Substitutions in a minibinder designed against a Paraburkholderia OB-fold protein

The target was an OB-fold nucleic acid binding domain-containing protein from Paraburkholderia, possibly a single domain of it.

Target sequence: MIVLSSDEVVLRLEHIAREEGRHTFISGRLRVDAEYVGDMGQVYFRVNGVGALRNAVIRAIDEARLNQTMMV

Starting binder sequence: PSPLARRIFARIRRETAKGNPMIIKEAVEEYVKTDPEAILQAMQLMEADLEAKIAAAGGADTEEVQNDRELLGRTRNAIRYLRREVRKAAA

Predicted structure:
């Protein structure tokens, strides 16, 4: 089984948002929204409703993954 | 740059320093119809500010520099769109 790295998850979110206009990733209590703004040709991210650059999104996914393993 | 453009730039710079990149999208949407030249000038000031910050980093590849490069890309995308909108308004 192959698990995507958190940065690969962000690249996939961006790709899907470009194609579909928007996409949402949910992991436990984490919600990441990706929205394509076509006029500017850019995907914008929100982490739990708060705008974020890619490094902050990657960090949020990493933290959510760690929290899920610690819930055992 | 106009007084309005300077005020818009100052707001964008302040909010991006707090880690809020959505301000770029919001500011463009707010002004593109009513004063496309002011928001274009503001984004050009933002581009120059980011270019100076990246140059001052001297080739470092820190998270801060990576974030500034990402913001610069967003700023340049906004400028391209706004140049088109200014041309349309002048026609």
């Amino acid at each position: 089984m192959i698990v995507l790295s958190s940065d690969e998850v962000v690249l996939r979110l961006e790709h899907i948002a470009r194609e579909e206009g928007r996409h949402t990733f949910i992991s436990g209590r984490l919600r990441v929204d990706a929205e394509y703004v076509g006029d500017m040709g850019q995907v914008y991210f929100r982490v739990n409703g708060v705008g974020a650059l890619r490094n902050a999104v990657i960090r949020a996914i990493d933290e959510a993954r760690l929290n899920q393993t610690m819930m055992v | 740059p106009s007084p309005l453009a300077r005020r818009i730039f100052a707001r964008i710079r302040r909010e991006t320093a707090k880690g809020n990149p959505m301000i770029i999208k919001e500011a463009v949407e707010e002004y593109v119809k009513t004063d496309p030249e002011a928001i274009l000038q503001a984004m050009q000031l933002m581009e120059a500010d980011l270019e100076a910050k990246i140059a001052a980093a001297g080739g470092a590849d820190t998270e801060e520099v990576q974030n500034d490069r990402e913001l610069l890309g967003r700023t340049r995308n906004a400028i391209r769109y706004l140049r088109r909108e200014v041309r349309k308004a002048a026609a």

All structures and binding effects described here were computed rather than measured, and they may be mistaken.

The first trial introduced E70W/L71V into helix 4 of the binder. Both original residues lay against target L53, and E70 also contacted R54 and hydrogen-bonded to its backbone. Of the two designs, the starting one was predicted to bind far better. The variant could not be placed reliably on the target. Tryptophan cannot accept a hydrogen bond as a carboxylate does, but the two substitutions were not separated.

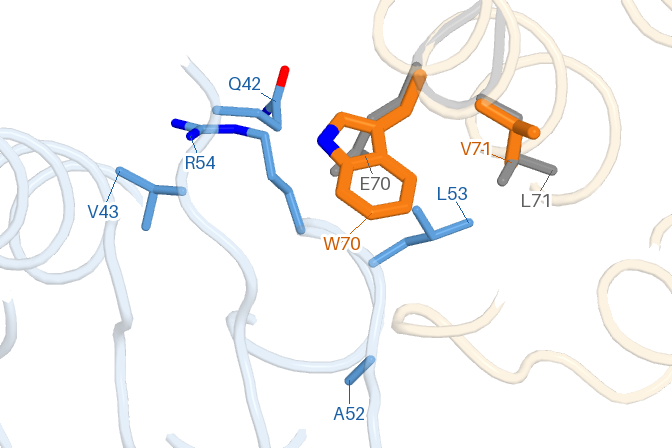
E70W/L71V laid onto the earlier pose near target L53 and R54, with old side chains gray, new ones orange and target residues blue. Dashes in these pictures mark polar contacts in a single prediction; only those that persist from model to model count as bonds in the text.

The second trial combined I24Y, at a helix 2 position that grazed target Y44, with E70A, at the contact with L53 and R54. The variant was expected to fall far short of the starting design. Y24 rested against Y44, while A70 made no lasting contact. The lost backbone hydrogen bond may have outweighed any added aromatic packing.

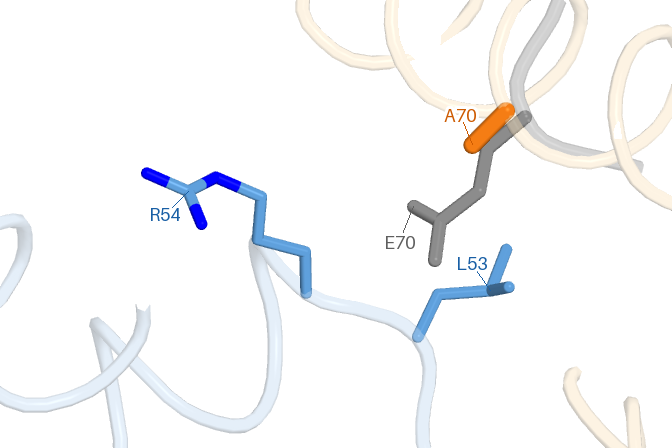
E70A beside target L53 and R54.

The third trial made E70K alone, reversing the charge next to target R54. On this prediction, binding would become much weaker. No dependable pose emerged. Lysine would bring a positive charge toward the arginine and could not accept its backbone hydrogen bond, which suggested a need for the glutamate itself.

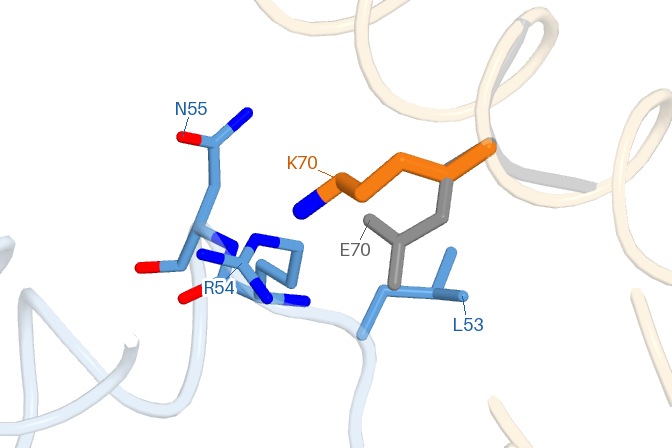
E70K laid onto the earlier pose near target L53, R54 and N55.

The fourth trial, V28K/E70Q, replaced the helix 2 valine touching target M40 and the glutamate bonded to R54. The starting design was by far the better predicted binder. The variant's position on the target was uncertain. Either neutralizing E70 or setting a charge against the hydrophobic M40 could have been responsible.

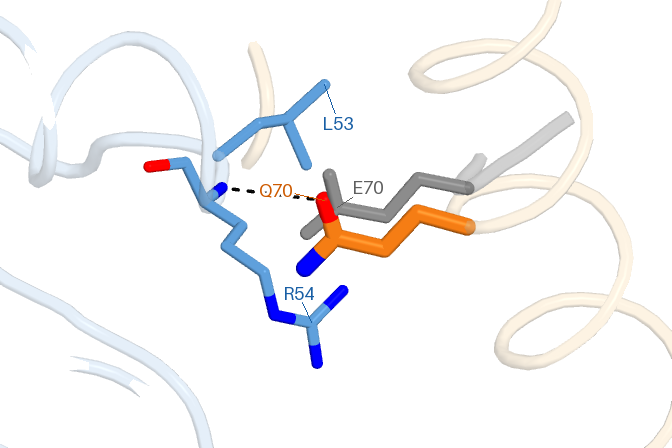
E70Q beside target L53 and R54.

The fifth trial tested N67R in helix 4, where the asparagine touched target L53 and hydrogen-bonded to N55. The variant was expected to bind far less well than the starting design. R67 kept the L53 contact but lost the bond, and binder E63 and M22 lost their packing with N55 and R46, respectively. Arginine was probably too long to replace a short amide here.

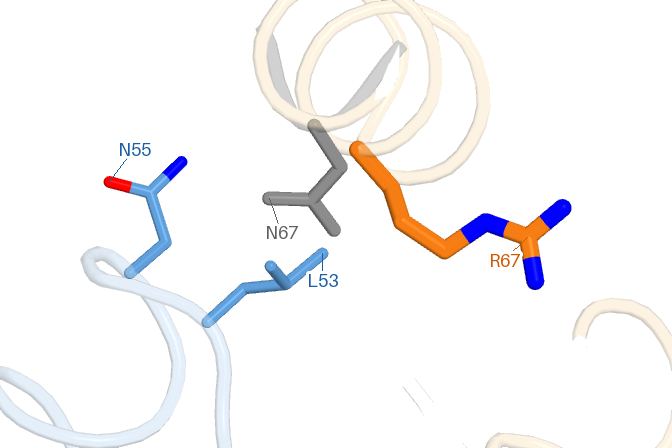
N67R beside target L53 and N55.

The sixth trial made Y81R, replacing a helix 4 ring that lay against target loop residues D39 and M40. The prediction was for much weaker binding. R81 formed a salt bridge with D39 but left M40, as did binder K25, and binder N77 lost its hydrogen bond to Q42. An exposed charge pair apparently could not compensate for covering the methionine.

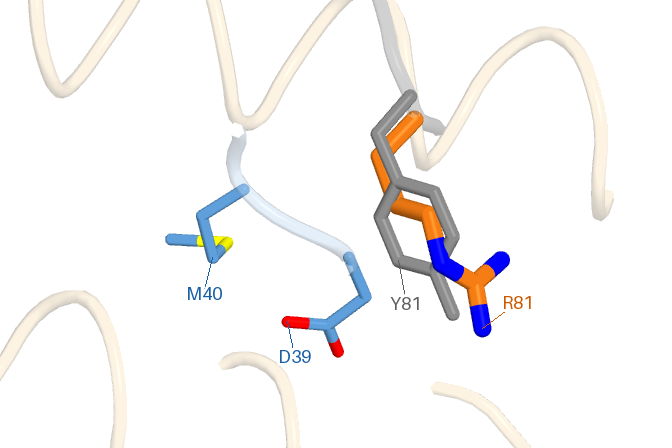
Y81R beside target D39 and M40.

The seventh trial introduced Q66Y/R84N into helix 4. Q66 hydrogen-bonded to target N55, and R84 only brushed D39. Of the two designs, the starting one was the better modelled binder. Y66 touched N55 without bonding to it, and N84 had no persistent contact. The missing hydrogen bond was a plausible cause, although R84N also removed a positive charge near D39.

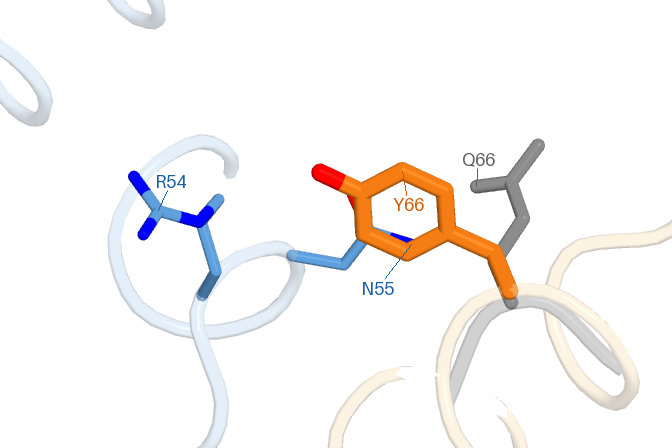
Q66Y beside target R54 and N55.

The eighth trial made P21L/M22R in helix 2. P21 sat against target G51, A52 and L53, and M22 against Y44, R46 and G51. The variant was expected to trail the starting design by a wide margin. L21 lost G51, while R22 lost Y44 and formed a salt bridge with E35 close to the like-charged R46. Repulsion and poorer packing may both have contributed.

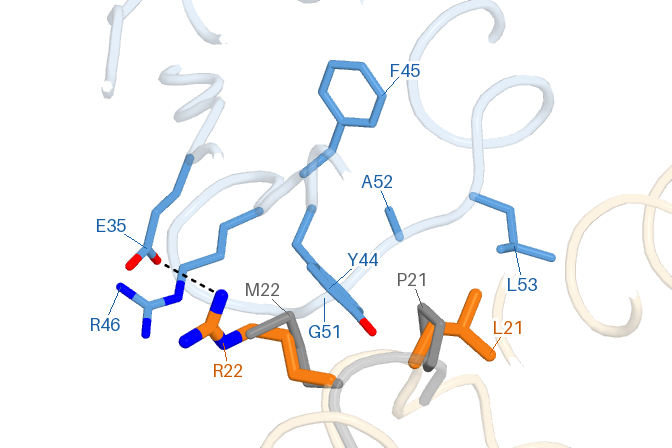
P21L/M22R among target E35, Y44, R46, G51, A52 and L53.

The ninth trial made E70R, again at the residue touching target L53 and bonded to the R54 backbone. This was predicted to weaken binding greatly. R70 lay against the like-charged R54 and lost both L53 and the backbone bond, and the bond from binder N67 to N55 also disappeared. As with lysine, a positive side chain seemed unsuited to this site.

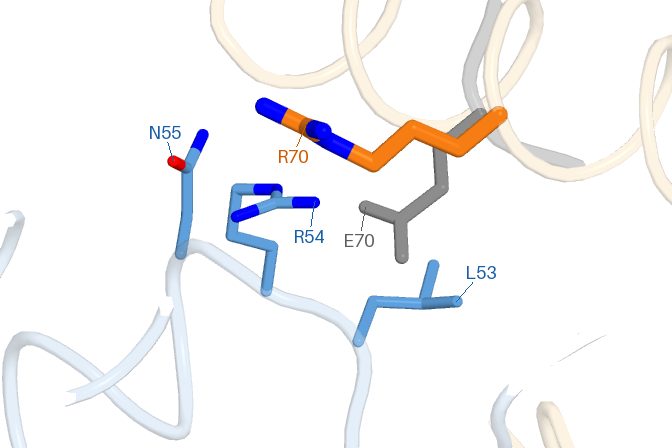
E70R beside target L53, R54 and N55.

The tenth trial combined I24R/K25I in helix 2. I24 made marginal contact with target Y44, whereas K25 lay across V37, M40 and Y44. The starting design was the better predicted binder of the pair. I25 retained these partners and R24 had no stable contact, so the contacts offered little explanation.

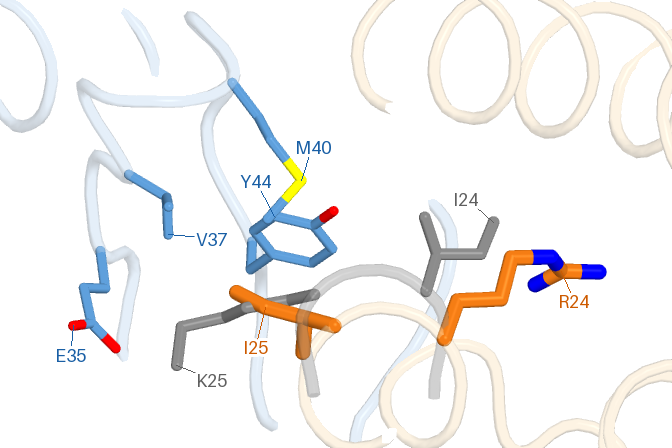
I24R/K25I near target E35, V37, M40 and Y44.

The eleventh trial, K25Y/E70P, replaced the lysine on target V37, M40 and Y44 and the glutamate on L53 and R54. The variant was expected to fall well below the starting design. It had no reliable pose. Proline would remove the carboxylate and probably distort helix 4, so the effect of the tyrosine could not be judged.

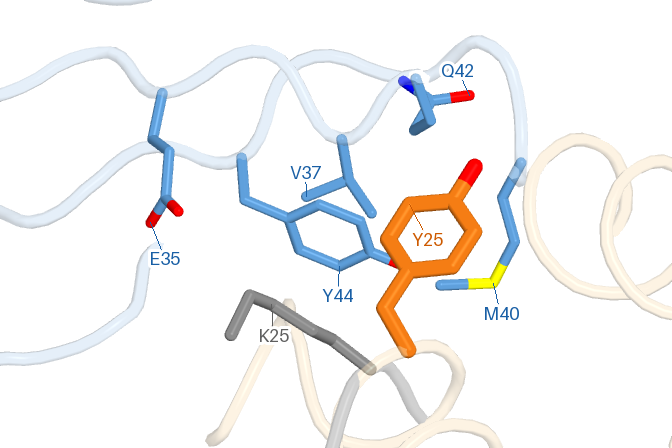
K25Y laid onto the earlier pose near target V37, M40 and Y44.

The twelfth trial made M22V, shortening the side chain that met target Y44, R46 and G51. On this prediction, binding would become stronger. V22 kept the same partners, binder N20 reached G51, and the hydrogen bond to Q42 passed from binder N77 to R74. A compact, less flexible hydrophobic residue may have seated better on this patch. The variant was carried forward as the best design so far.

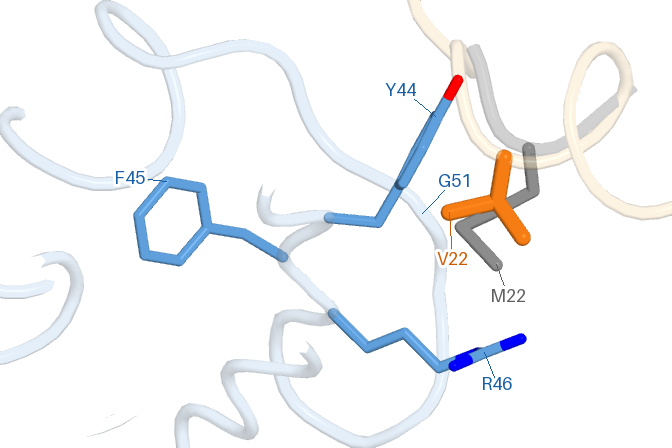
M22V beside target Y44, R46 and G51.

The thirteenth trial added P21D/I24E. In this background P21 contacted target A52 and L53, and I24 skimmed Y44. The best design so far was predicted to be much the better binder. D21 kept those contacts and gained a backbone-to-backbone hydrogen bond with G51, but binder N20 lost G51, and E24 remained peripheral. Placing acids near nonpolar surface may have cost more than the bond returned.

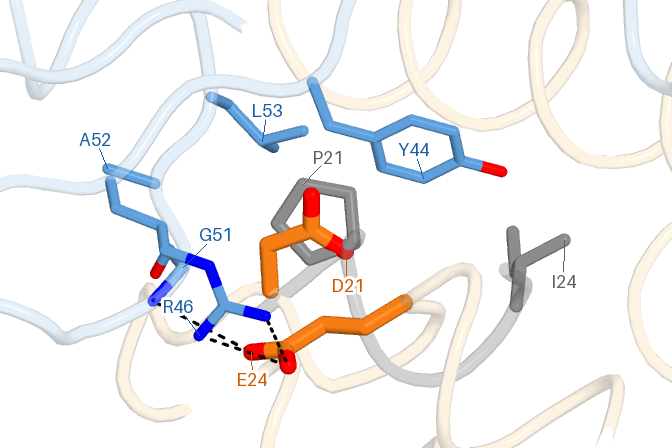
P21D/I24E near target Y44, G51, A52 and L53.

The fourteenth trial tested L71T, at a helix 4 leucine resting on target L53. The variant was expected to roughly equal the best design so far, and it was not kept. T71 scarcely reached L53. The leucine's contact was probably dispensable because binder P21, N67 and E70 also covered that residue.

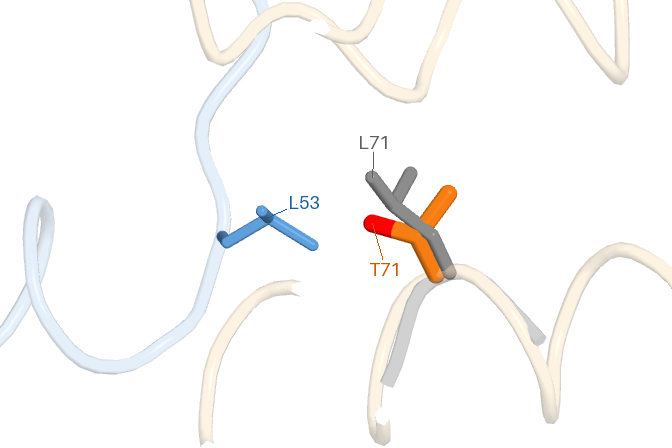
L71T beside target L53.

The fifteenth trial made N20D in a binder loop, at a residue touching target G51. The predicted binding was essentially unchanged, and the substitution was not adopted. D20 kept the contact, which probably depended more on size than on charge.

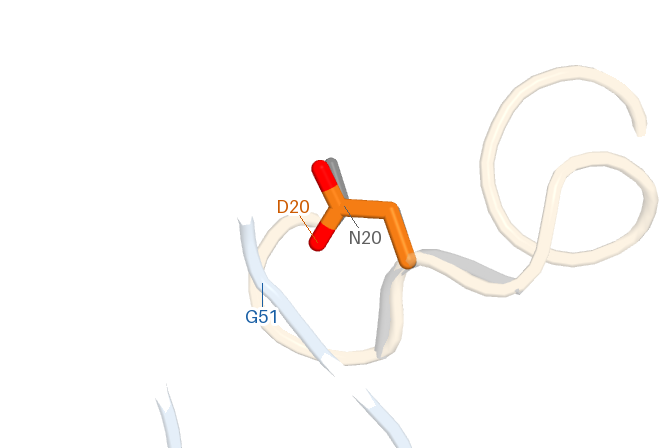
N20D beside target G51.

The sixteenth trial made I24R alone, at the isoleucine on the fringe of target Y44. The best design so far was the better modelled binder by a large margin. R24 only grazed M40 and Y44, but binder V22 lost R46 and G51, N20 lost G51, and E29 approached the like-charged D39. I24 may therefore have helped position helix 2 despite its slight target contact.

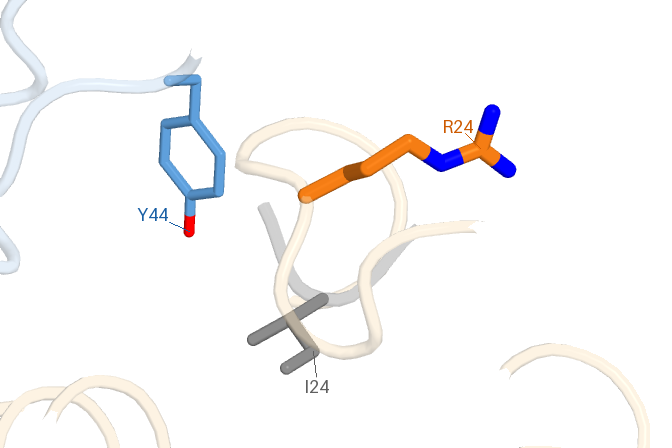
I24R beside target Y44.

The seventeenth trial combined K25L with A56E in helix 3. K25 lay on target V37, M40 and Y44, near the like-charged R46, while A56 had no regular contact. The variant was expected to about match the best design so far, and neither substitution was retained. L25 kept the packing without the charge, and E56 stayed off the target. Position 25 appeared to contribute mainly through its hydrocarbon portion.

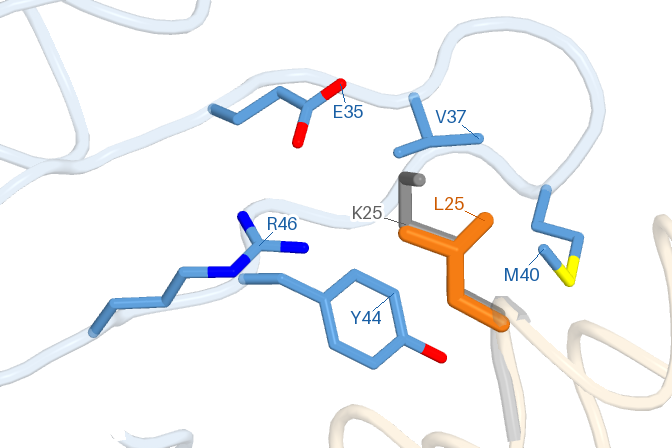
K25L among target V37, M40, Y44 and R46.

The eighteenth trial made V22E, at the valine against target Y44, R46 and G51. On this prediction, binding would be weaker. E22 formed a salt bridge with R46 but lost Y44, and binder R74 lost its hydrogen bonds to Q42 and the V43 backbone. Both charged residues tried at position 22 had left Y44, suggesting that nonpolar packing mattered more than charge pairing.

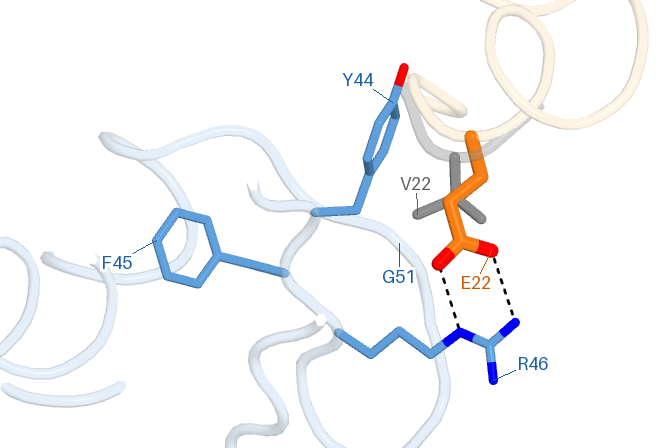
V22E beside target Y44, R46 and G51.

The nineteenth trial introduced R74I/R84N into helix 4. R74 touched target Y44 and hydrogen-bonded to Q42 and the V43 backbone, while R84 lightly contacted D39. Of the two designs, the variant was the better predicted binder, and both substitutions were kept. I74 lay against Q42 and Y44, binder N77 regained its bond to Q42, P21 regained G51, and N84 made no lasting contact. Isoleucine may have covered this strand surface without the cost of burying a charge, but neither substitution was tested alone.

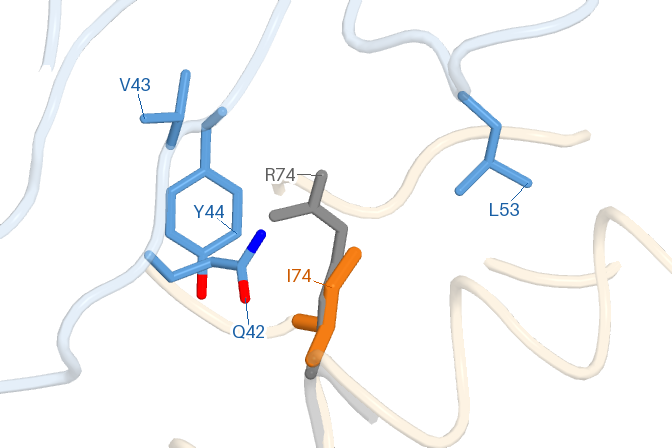
R74I beside target Q42, V43, Y44 and L53.

The best design overall carried M22V/R74I/R84N. It had a confidently modelled interface and was predicted to bind far better than the starting design.

Final binder sequence: PSPLARRIFARIRRETAKGNPVIIKEAVEEYVKTDPEAILQAMQLMEADLEAKIAAAGGADTEEVQNDRELLGITRNAIRYLRNEVRKAAA

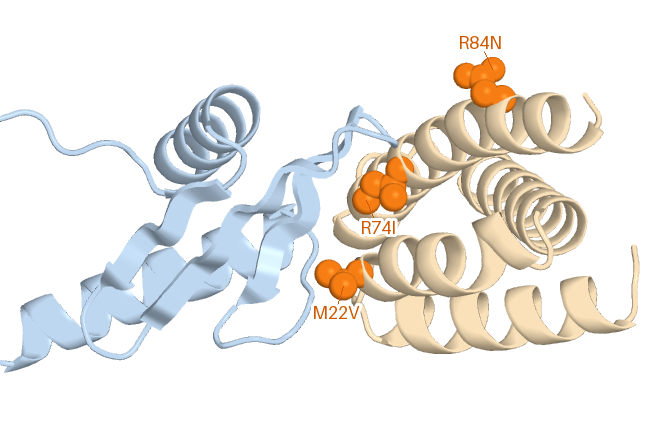
The final complex, with the target pale blue, the binder pale orange and the side chains that differ from the start shown as orange spheres.

Around target L53, R54 and N55, the predictions favored precise polar contacts from helix 4. These came from glutamate at binder position 70, bonded to the R54 backbone, and asparagine at 67, bonded to N55. Glutamine at 66 probably helped, while E63 paired with target R59 and N77 bonded to Q42, though neither of those was varied.

Across target V37, M40, Y44 and G51, the predictions favored nonpolar packing: valine at binder position 22, an aliphatic chain at 25 and tyrosine at 81. Proline at 21, isoleucine at 24 and valine at 28 were best left in place, and isoleucine at 74 was favored together with asparagine at 84. Positions 20 and 71 tolerated aspartate and threonine, respectively. The predictions disfavored replacing E70, putting arginine at 24 or 67, and trading contact with target M40 or Y44 for a salt bridge.